Student: The target is the UPF0303 protein from Eubacteriales, and the binder is a 92-residue minibinder. These are the sequences.

Target: MEALDYNKLEKEEAFVLPHFLNKDAYILGNYIAEVAIEKDHPIIVCIEKNGLVVYQYAHDRSSMDNLFWIEKKMNVVKRFSKSSAFVEAKLKKQNITFEDKYGKDDRYIAVPGAVPIKVKNVGVVGVIAVSGLVSESDHQLIMSGLNYLLSVQEGEKV

Starting binder, the first working design: MSEREEILEEVRRAFERVFRRNYYEIDELLEDGSGIEAMRELTRMLVREMREYRRRRGRRYSPREERIMLRLATEMAAALVREYDEVRARRQ

Structure prediction before any mutation:
């Protein structure tokens, strides 16, 4: 079971966008924000590109605690160039904790909800994180947003 | 009926047709593919079906309608993937 989840998350790491401009962050973030409004999801979504916050939305029932989680999940992505879900799954497969492997460090929380933004022929250019749902739902919302953005970018060439 | 409501009905119709016609392919995709890979392929199937349905009737989506259509199709694909993952988790 964990091996299959690990393998699916590993395959997800191959996802890339053809490009990622600041306006793409706006498209991505707005998709996620609109879902949150429609479904009344108490989330914060934050998108960084090269260290700059290029989008942030906070639902009415969100709080500073959500930003606390977002920062720590983003730090995992920035350090490992992998989603926080993948890092967690890898540690679980090895039957160890983040602290066991990397030491005690409050800057990191390896739980789902942060994903690297990768561009074809460039690599990692940014990070997106969501906090406010159960962690797997945070991750799934990000992936649905990335799918939407890719679909928009592919439709632009038609 | 509003523009959004009309397109929502078109997405629902497309989903029923795509799912019925491609049941085994969709089941394999949900079982074996990554979540984003499944969402991507399902979205492509829905969009193709929706465009073809309009085309056969001498209609096309305007640029505004295309944005609504794409958003609703991607939401439908994401919902199916999420539901599949939830059902699979409960079996375990």
């Amino acid at each position: 079971m964990e091996a299959l989840d690990y393998n699916k998350l590993e395959k997800e790491e191959a996802f890339v966008l053809p490009h990622f401009l600041n306006k793409d962050a706006y498209i991505l973030g707005n998709y996620i924000a609109e879902v949150a409004i429609e479904k009344d999801h108490p989330i914060i979504v934050c998108i960084e590109k090269n260290g700059l916050v290029v989008y942030q939305y906070a639902h009415d029932r969100s709080s500073m605690d959500n930003l606390f989680w977002i920062e720590k999940k983003m730090n995992v992505v920035k350090r490992f160039s992998k989603s926080s879900a993948f890092v967690e799954a890898k540690l679980k497969k090895q039957n160890i904790t983040f602290e066991d492997k990397y030491g005690k460090d409050d800057r990191y929380i390896a739980v789902p909800g942060a994903v690297p933004i990768k561009v074809k022929n460039v690599g990692v250019v940014g990070v997106i994180a969501v906090s406010g749902l159960v962690s797997e739902s945070d991750h799934q919302l990000i992936m649905s947003g990335l799918n939407y953005l890719l679909s928009v970018q592919e439709g632009e060439k038609v | 009926m509003s523009e959004r409501e009309e397109i929502l009905e078109e997405v629902r119709r497309a989903f029923e047709r795509v799912f019925r016609r491609n049941y085994y392919e969709i089941d394999e995709l949900l079982e074996d593919g990554s979540g984003i890979e499944a969402m991507r392929e399902l979205t492509r199937m829905l969009v193709r079906e929706m465009r073809e349905y309009r085309r056969r009737r001498g209609r096309r989506y305007s640029p505004r309608e295309e944005r609504i259509m794409l958003r609703l199709a991607t939401e439908m694909a994401a919902a199916l993937v999420r539901e599949y993952d939830e059902v699979r988790a409960r079996r375990q």

Tutor: Structures and outcomes here are all computed; no experiment has checked which way any edit shifts binding.

Student: The first candidate carries R40Q, R44L, L70D and A78R. On the binder's helix 2, R40 rests on the target's L150 and, like R44, forms a salt bridge with its E154. On helix 3, L70 packs against the target's S151 and V152, while A78 just grazes its S144. How would these edits change engagement with the target?

Tutor: They are predicted to weaken it severely, so the working design stays. The model no longer places the binder reliably, leaving no new contacts to read. Losing both positive partners of E154 and putting a charge where L70 packed could each hurt, but the four edits can't be separated.

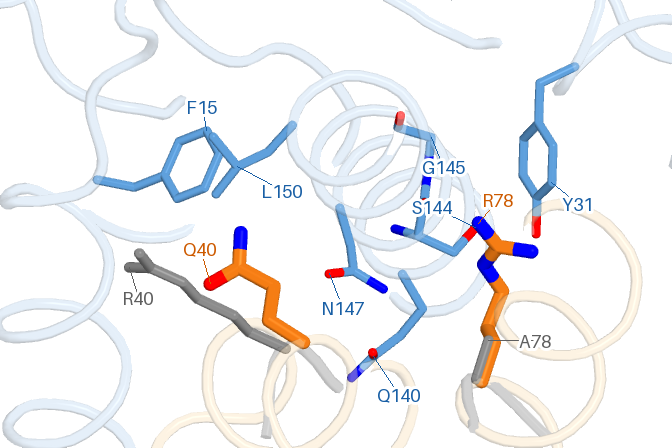
R40Q and A78R laid onto the earlier design's pose, with the old side chains gray, the new ones orange and target residues including S144, N147 and L150 blue. Here and below, any dashes link polar atoms that lie close in one sampled model; a bond that most other predictions lack is treated as absent in the text.

Student: Next, S34G with L70A. S34, in the loop before helix 2, packs on the target's K8 and E12; L70 is still on S151 and V152. Does this candidate hold on more tightly?

Tutor: Seemingly not; its predicted grip loosens greatly, and the working design stays. G34 only skims the target's K8, and A70 reaches Y148 instead of S151 and V152. Elsewhere, the binder's R4 loses its salt bridge with the target's E38, though D85 gains one with K8. Both edits shrink a side chain, which probably costs packing, but their shares are unknown.

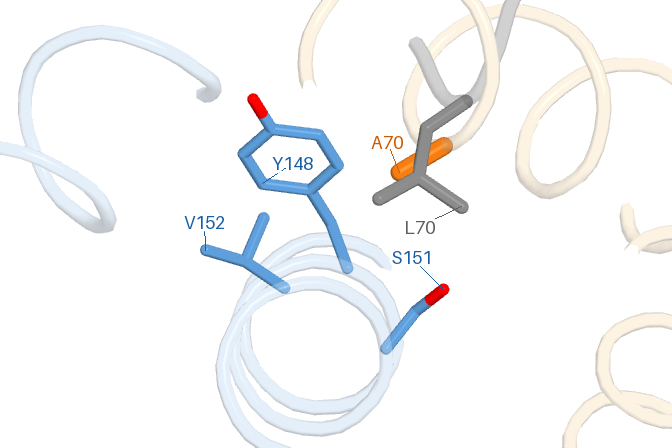
L70A beside the target's Y148, S151 and V152.

Student: Now I36T, R44I and R88N. I36, on helix 2, packs on the target's E12, F15, M143 and N147. R44 has its salt bridge with E154, and R88, on helix 3, sits near K8, a like charge. Is this candidate expected to keep, gain or lose binding?

Tutor: Likely to lose it, by a plain margin, so the working design stays. T36 gains an H-bond to the target's E12 but no longer packs on N147. I44 and N88 make no lasting contact. A smaller, more polar residue at 36 may suit F15 and M143 less well, though the lost R44 salt bridge is also a candidate cause.

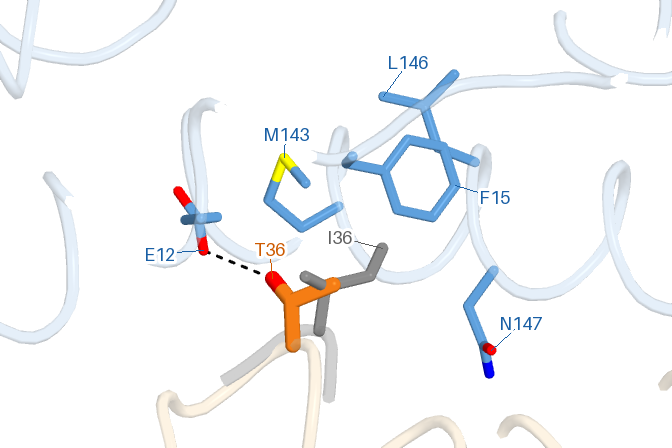
I36T among the target's E12, F15, M143, L146 and N147.

Student: What about E31D, M39Q and E75D? E31 ends helix 1 with a backbone H-bond to the target's K8. M39, on helix 2, packs on M143, S144 and N147. E75, on helix 3, packs on Y31 but sits near E38, another negative charge. Would this candidate outcompete the working design?

Tutor: No, plausibly it would lose, and by a lot in the predictions. The working design stays. Again the binder has no dependable placement. E31D and E75D keep their charge, whereas M39Q swaps a nonpolar side chain for a polar one, so M39Q is the natural suspect, but this trio can't prove it.

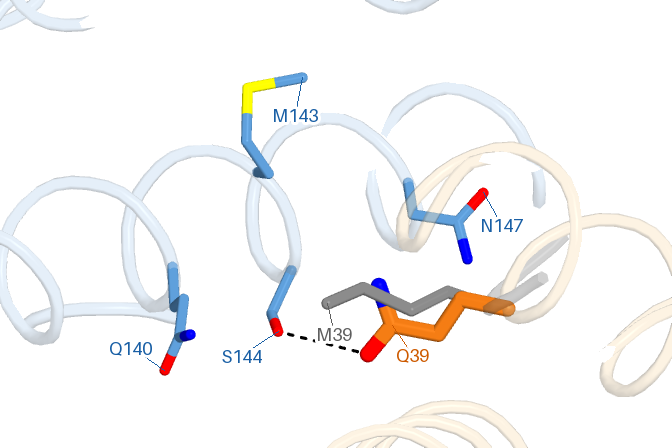
M39Q near the target's Q140, M143, S144 and N147.

Student: Then L70K with Q92R. L70 packs on the target's S151 and V152; Q92, at the chain's end, touches nothing steadily. How would engagement change?

Tutor: It is predicted to weaken, plainly but not drastically, and the working design stays. K70 makes an H-bond to the backbone of the target's S151 but gives up the packing on V152. R92 still finds no partner, and the binder's R40 loses its salt bridge with E154. The contacts don't settle which change matters most.

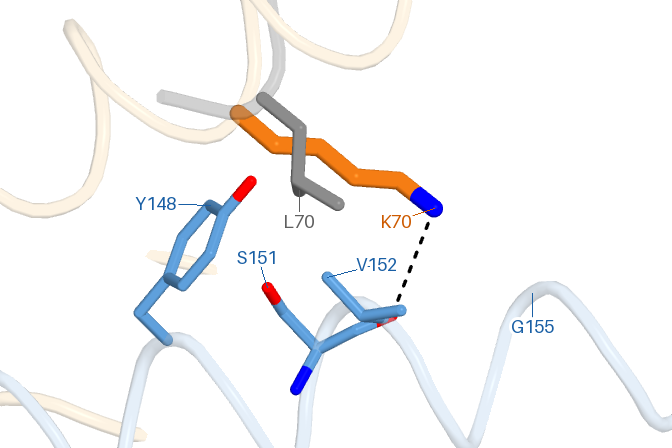
L70K beside the target's Y148, S151, V152 and G155.

Student: M39T comes alone. M39 still packs on the target's M143, S144 and N147. Does the candidate hold on more tightly?

Tutor: Seemingly not; the predicted grip loosens badly, and the working design stays. No reliable pose survives. With only one edit, the loss belongs to it: threonine is shorter and more polar than methionine, so it probably can't fill the same space against M143. That also strengthens the suspicion about M39Q.

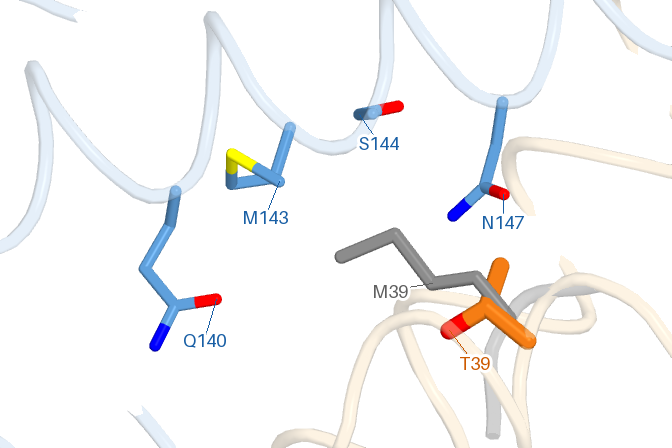
M39T near the target's Q140, M143, S144 and N147.

Student: Now R44Q and Q92V. R44 holds its salt bridge with the target's E154, and Q92 has no steady contact. Should binding be kept, gained or lost?

Tutor: Likely kept: the prediction is about even, so the working design stays. Q44 only grazes E154, and V92 touches nothing. Glutamine can't form a salt bridge, so that charge pair may add little overall here, perhaps because R40 also reaches E154.

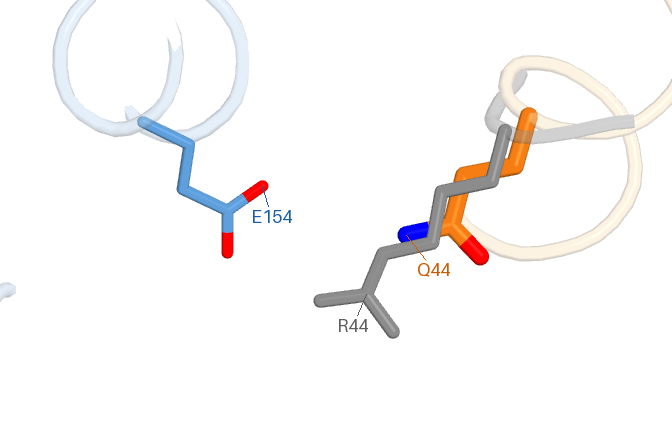
R44Q facing the target's E154.

Student: T74V is next, also alone. T74, on helix 3, packs on the target's Y148. Would this candidate outcompete the working design?

Tutor: Yes, plausibly it would; the predicted gain is plain, and T74V becomes part of the working design. V74 packs on both Y31 and Y148 of the target, and the binder's L70 now reaches Y148 too. Valine's less polar surface probably sits well against the tyrosine rings.

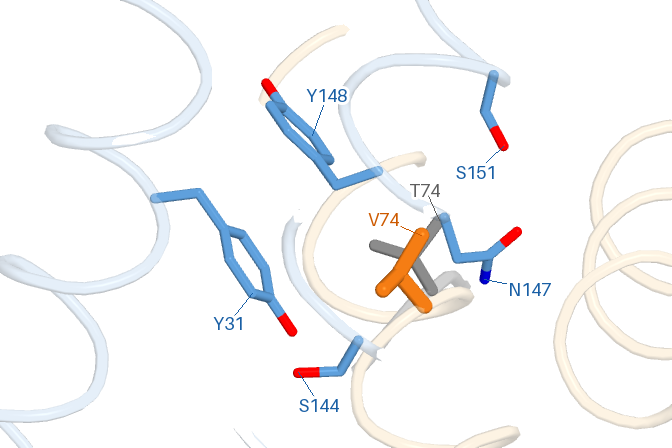
T74V among the target's Y31, S144, N147, Y148 and S151.

Student: From there, V74S with A78S. V74 packs on the target's Y31 and Y148; A78 grazes S144. How does engagement change?

Tutor: It is predicted to stay about the same, so V74 and A78 remain in the working design. S74 loses Y31 but keeps Y148 and adds an H-bond to S151. S78 merely brushes S144 and N147. The new polar contact may offset the lost packing.

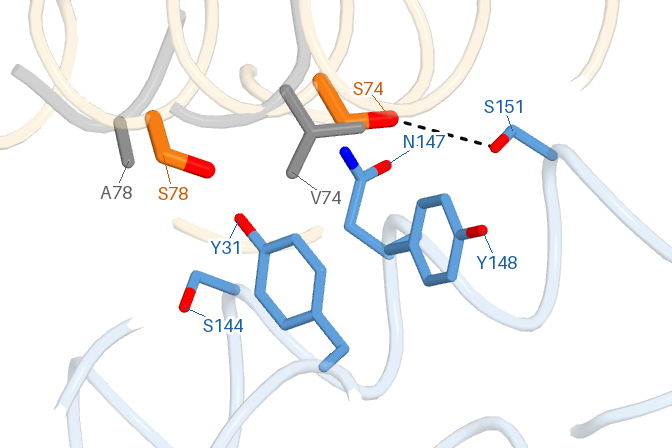
V74S and A78S near the target's Y31, S144, N147, Y148 and S151.

Student: G35T and E75D follow. G35, at the start of helix 2, hardly meets the target's E12. E75 packs on Y31 and V35, still close to the like-charged E38. Does this candidate grip more tightly?

Tutor: Seemingly yes, by a plain predicted margin, and both edits enter the working design. T35 packs on the target's M143, while D75 makes an H-bond to Y31, though it stays near E38. Glycine has no side chain to pack, so T35 plausibly helps, but D75 may share the credit.

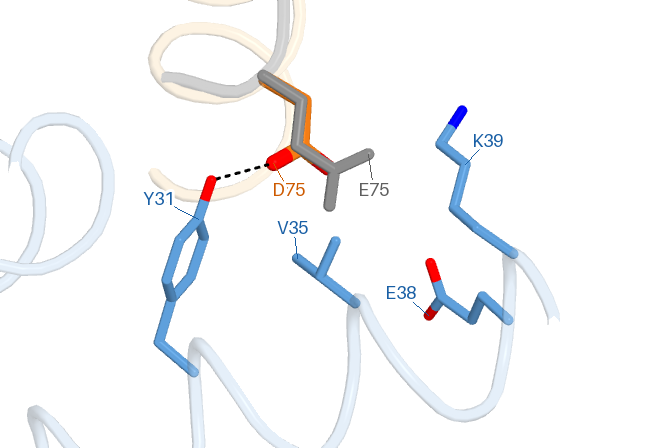
E75D near the target's Y31, V35, E38 and K39.

Student: Now R40V and E66L. R40 packs on the target's L150 and has a salt bridge with E154; E66, on helix 3, has no steady contact. Is binding kept, gained or lost?

Tutor: Likely kept, at about the same predicted level, so the working design stays. V40 gives up the salt bridge but packs on the target's N147 and L150; L66 only skims G155. Nonpolar packing may make up for the lost charge pair.

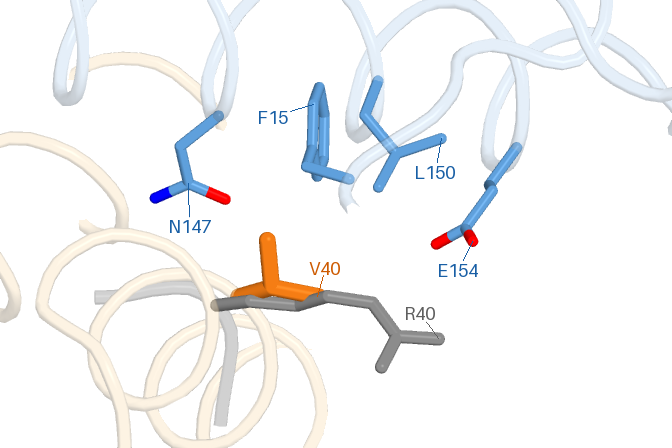
R40V near the target's F15, N147, L150 and E154.

Student: R40V returns with D32W and L70R. D32, on helix 1, makes a backbone H-bond to the target's K11. R40 and L70 have their earlier contacts, with L150 and E154 and with S151 and V152. Would this candidate outcompete the working design?

Tutor: Yes, plausibly, by a plain predicted margin, and all three edits are carried forward. W32 keeps the backbone H-bond, and V40 again packs on N147 and L150. R70 packs on the target's S151 and makes H-bonds to both its side chain and its backbone. Those H-bonds are a plausible source of the gain, but D32W isn't ruled out.

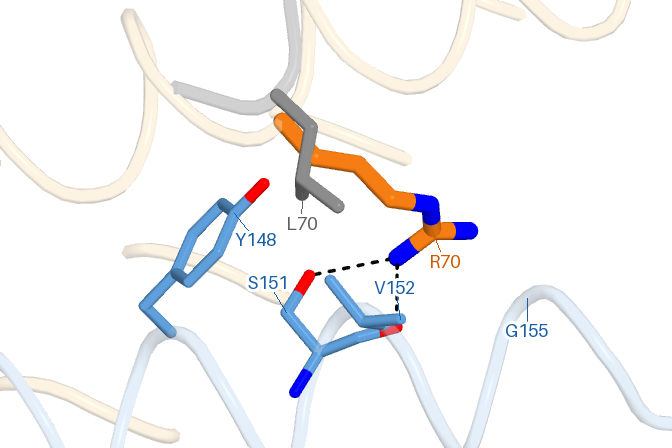
L70R beside the target's Y148, S151, V152 and G155.

Student: What do G33Y, I36K and A89I do to engagement? G33, in the loop, skims the target's K8; I36 packs on E12, F15, M143 and N147; A89, on helix 3, touches nothing steadily.

Tutor: They are predicted to weaken it severely, and the working design stays. The model finds no trustworthy placement. I36K sets a positive charge against F15 and M143, a likely problem, but bulky Y33 could also contribute.

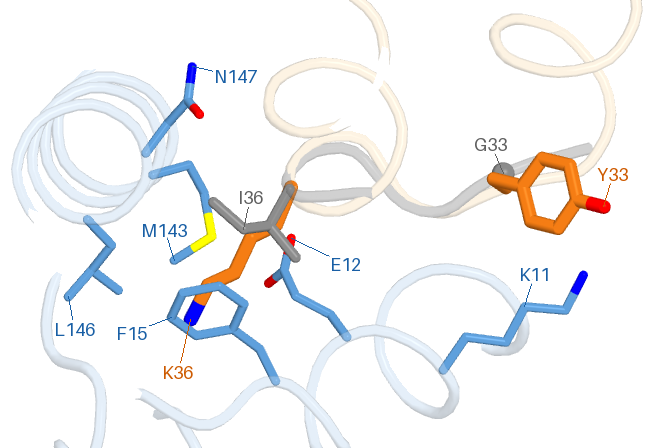
I36K and G33Y laid onto the earlier design's pose, near the target's K11, E12, F15, M143, L146 and N147.

Student: Next come E31R, W32E, V74S and R82L. E31 and W32 make backbone H-bonds to the target's K8 and K11. V74 packs on Y31, N147 and Y148, and R82, on helix 3, barely meets Q140. Is the grip tighter?

Tutor: Seemingly yes, plainly so in the predictions, and all four edits join the working design. R31 and E32 keep their backbone H-bonds. S74 retains only Y148, while L82 now packs on Q140. L82 is the only new side chain to gain a contact, which makes it a reasonable but unproven source of the improvement.

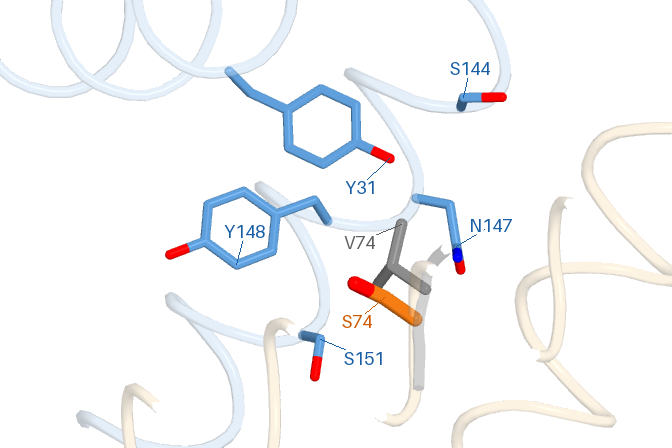
V74S near the target's Y31, S144, N147, Y148 and S151.

Student: And I36L, R70L and A78S? I36 packs on the target's E12, F15, M143, L146 and N147. R70 has its H-bonds to S151 and packs on S151 and G155. A78 just touches S144. Is binding kept, gained or lost?

Tutor: Likely kept, with the two designs predicted about even, so the working design stays. L36 preserves all that packing and adds a backbone H-bond to E12. L70 trades its H-bonds for packing on S151 and V152, while S78 packs on S144 and makes an H-bond to N147. These gains may balance the loss at 70.

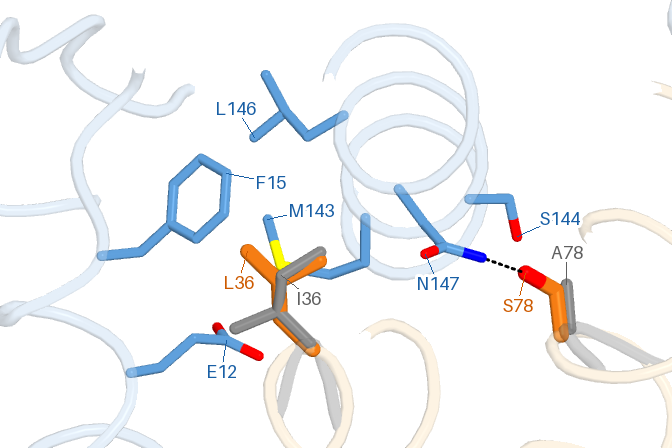
I36L and A78S near the target's E12, F15, M143, S144, L146 and N147.

Student: Which design stands as the overall best?

Tutor: The one carrying E31R, D32E, G35T, R40V, L70R, T74S, E75D and R82L relative to the start. It is predicted to bind far better than the starting design.

Final binder: MSEREEILEEVRRAFERVFRRNYYEIDELLREGSTIEAMVELTRMLVREMREYRRRRGRRYSPREERIMRRLASDMAAALVLEYDEVRARRQ

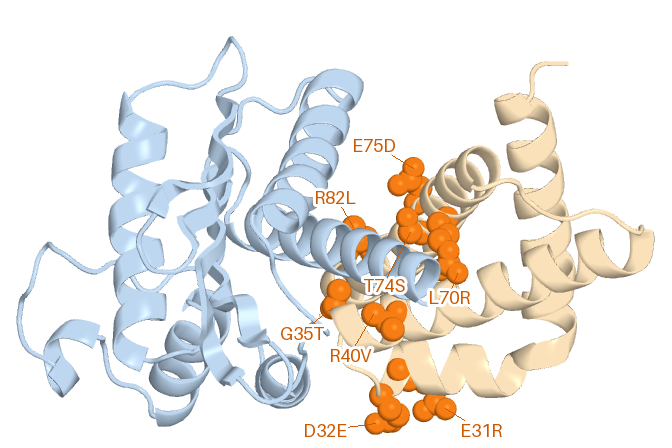
The whole final complex, with the target pale blue, the binder pale orange and the side chains that differ from the start shown as orange spheres.

Student: So what does this target want from a binder?

Tutor: The predictions favor a nonpolar helix 2 face against the target's F15, M143 and N147. M39 is the clearest requirement, since M39T alone ruins the predicted pose. At 36, isoleucine or leucine fits, while threonine and lysine appear only in losing groups. At 40, valine serves about as well as arginine.

On helix 3, position 70 favors arginine, which reaches S151, or leucine, which packs there; aspartate, alanine and lysine appear only in losing groups, never tested alone. Position 74 should stay small, to sit against Y148: valine beats threonine there, and serine also works. D75 can make an H-bond to Y31, and L82 can pack on Q140, but neither benefit is isolated.

At 31 and 32, the backbone H-bonds to K8 and K11 persist through several side chains, so those choices look flexible. A positive charge at 44 can pair with E154, yet glutamine does about as well. Above all, avoid polar or charged replacements in the patch around 36 and 39.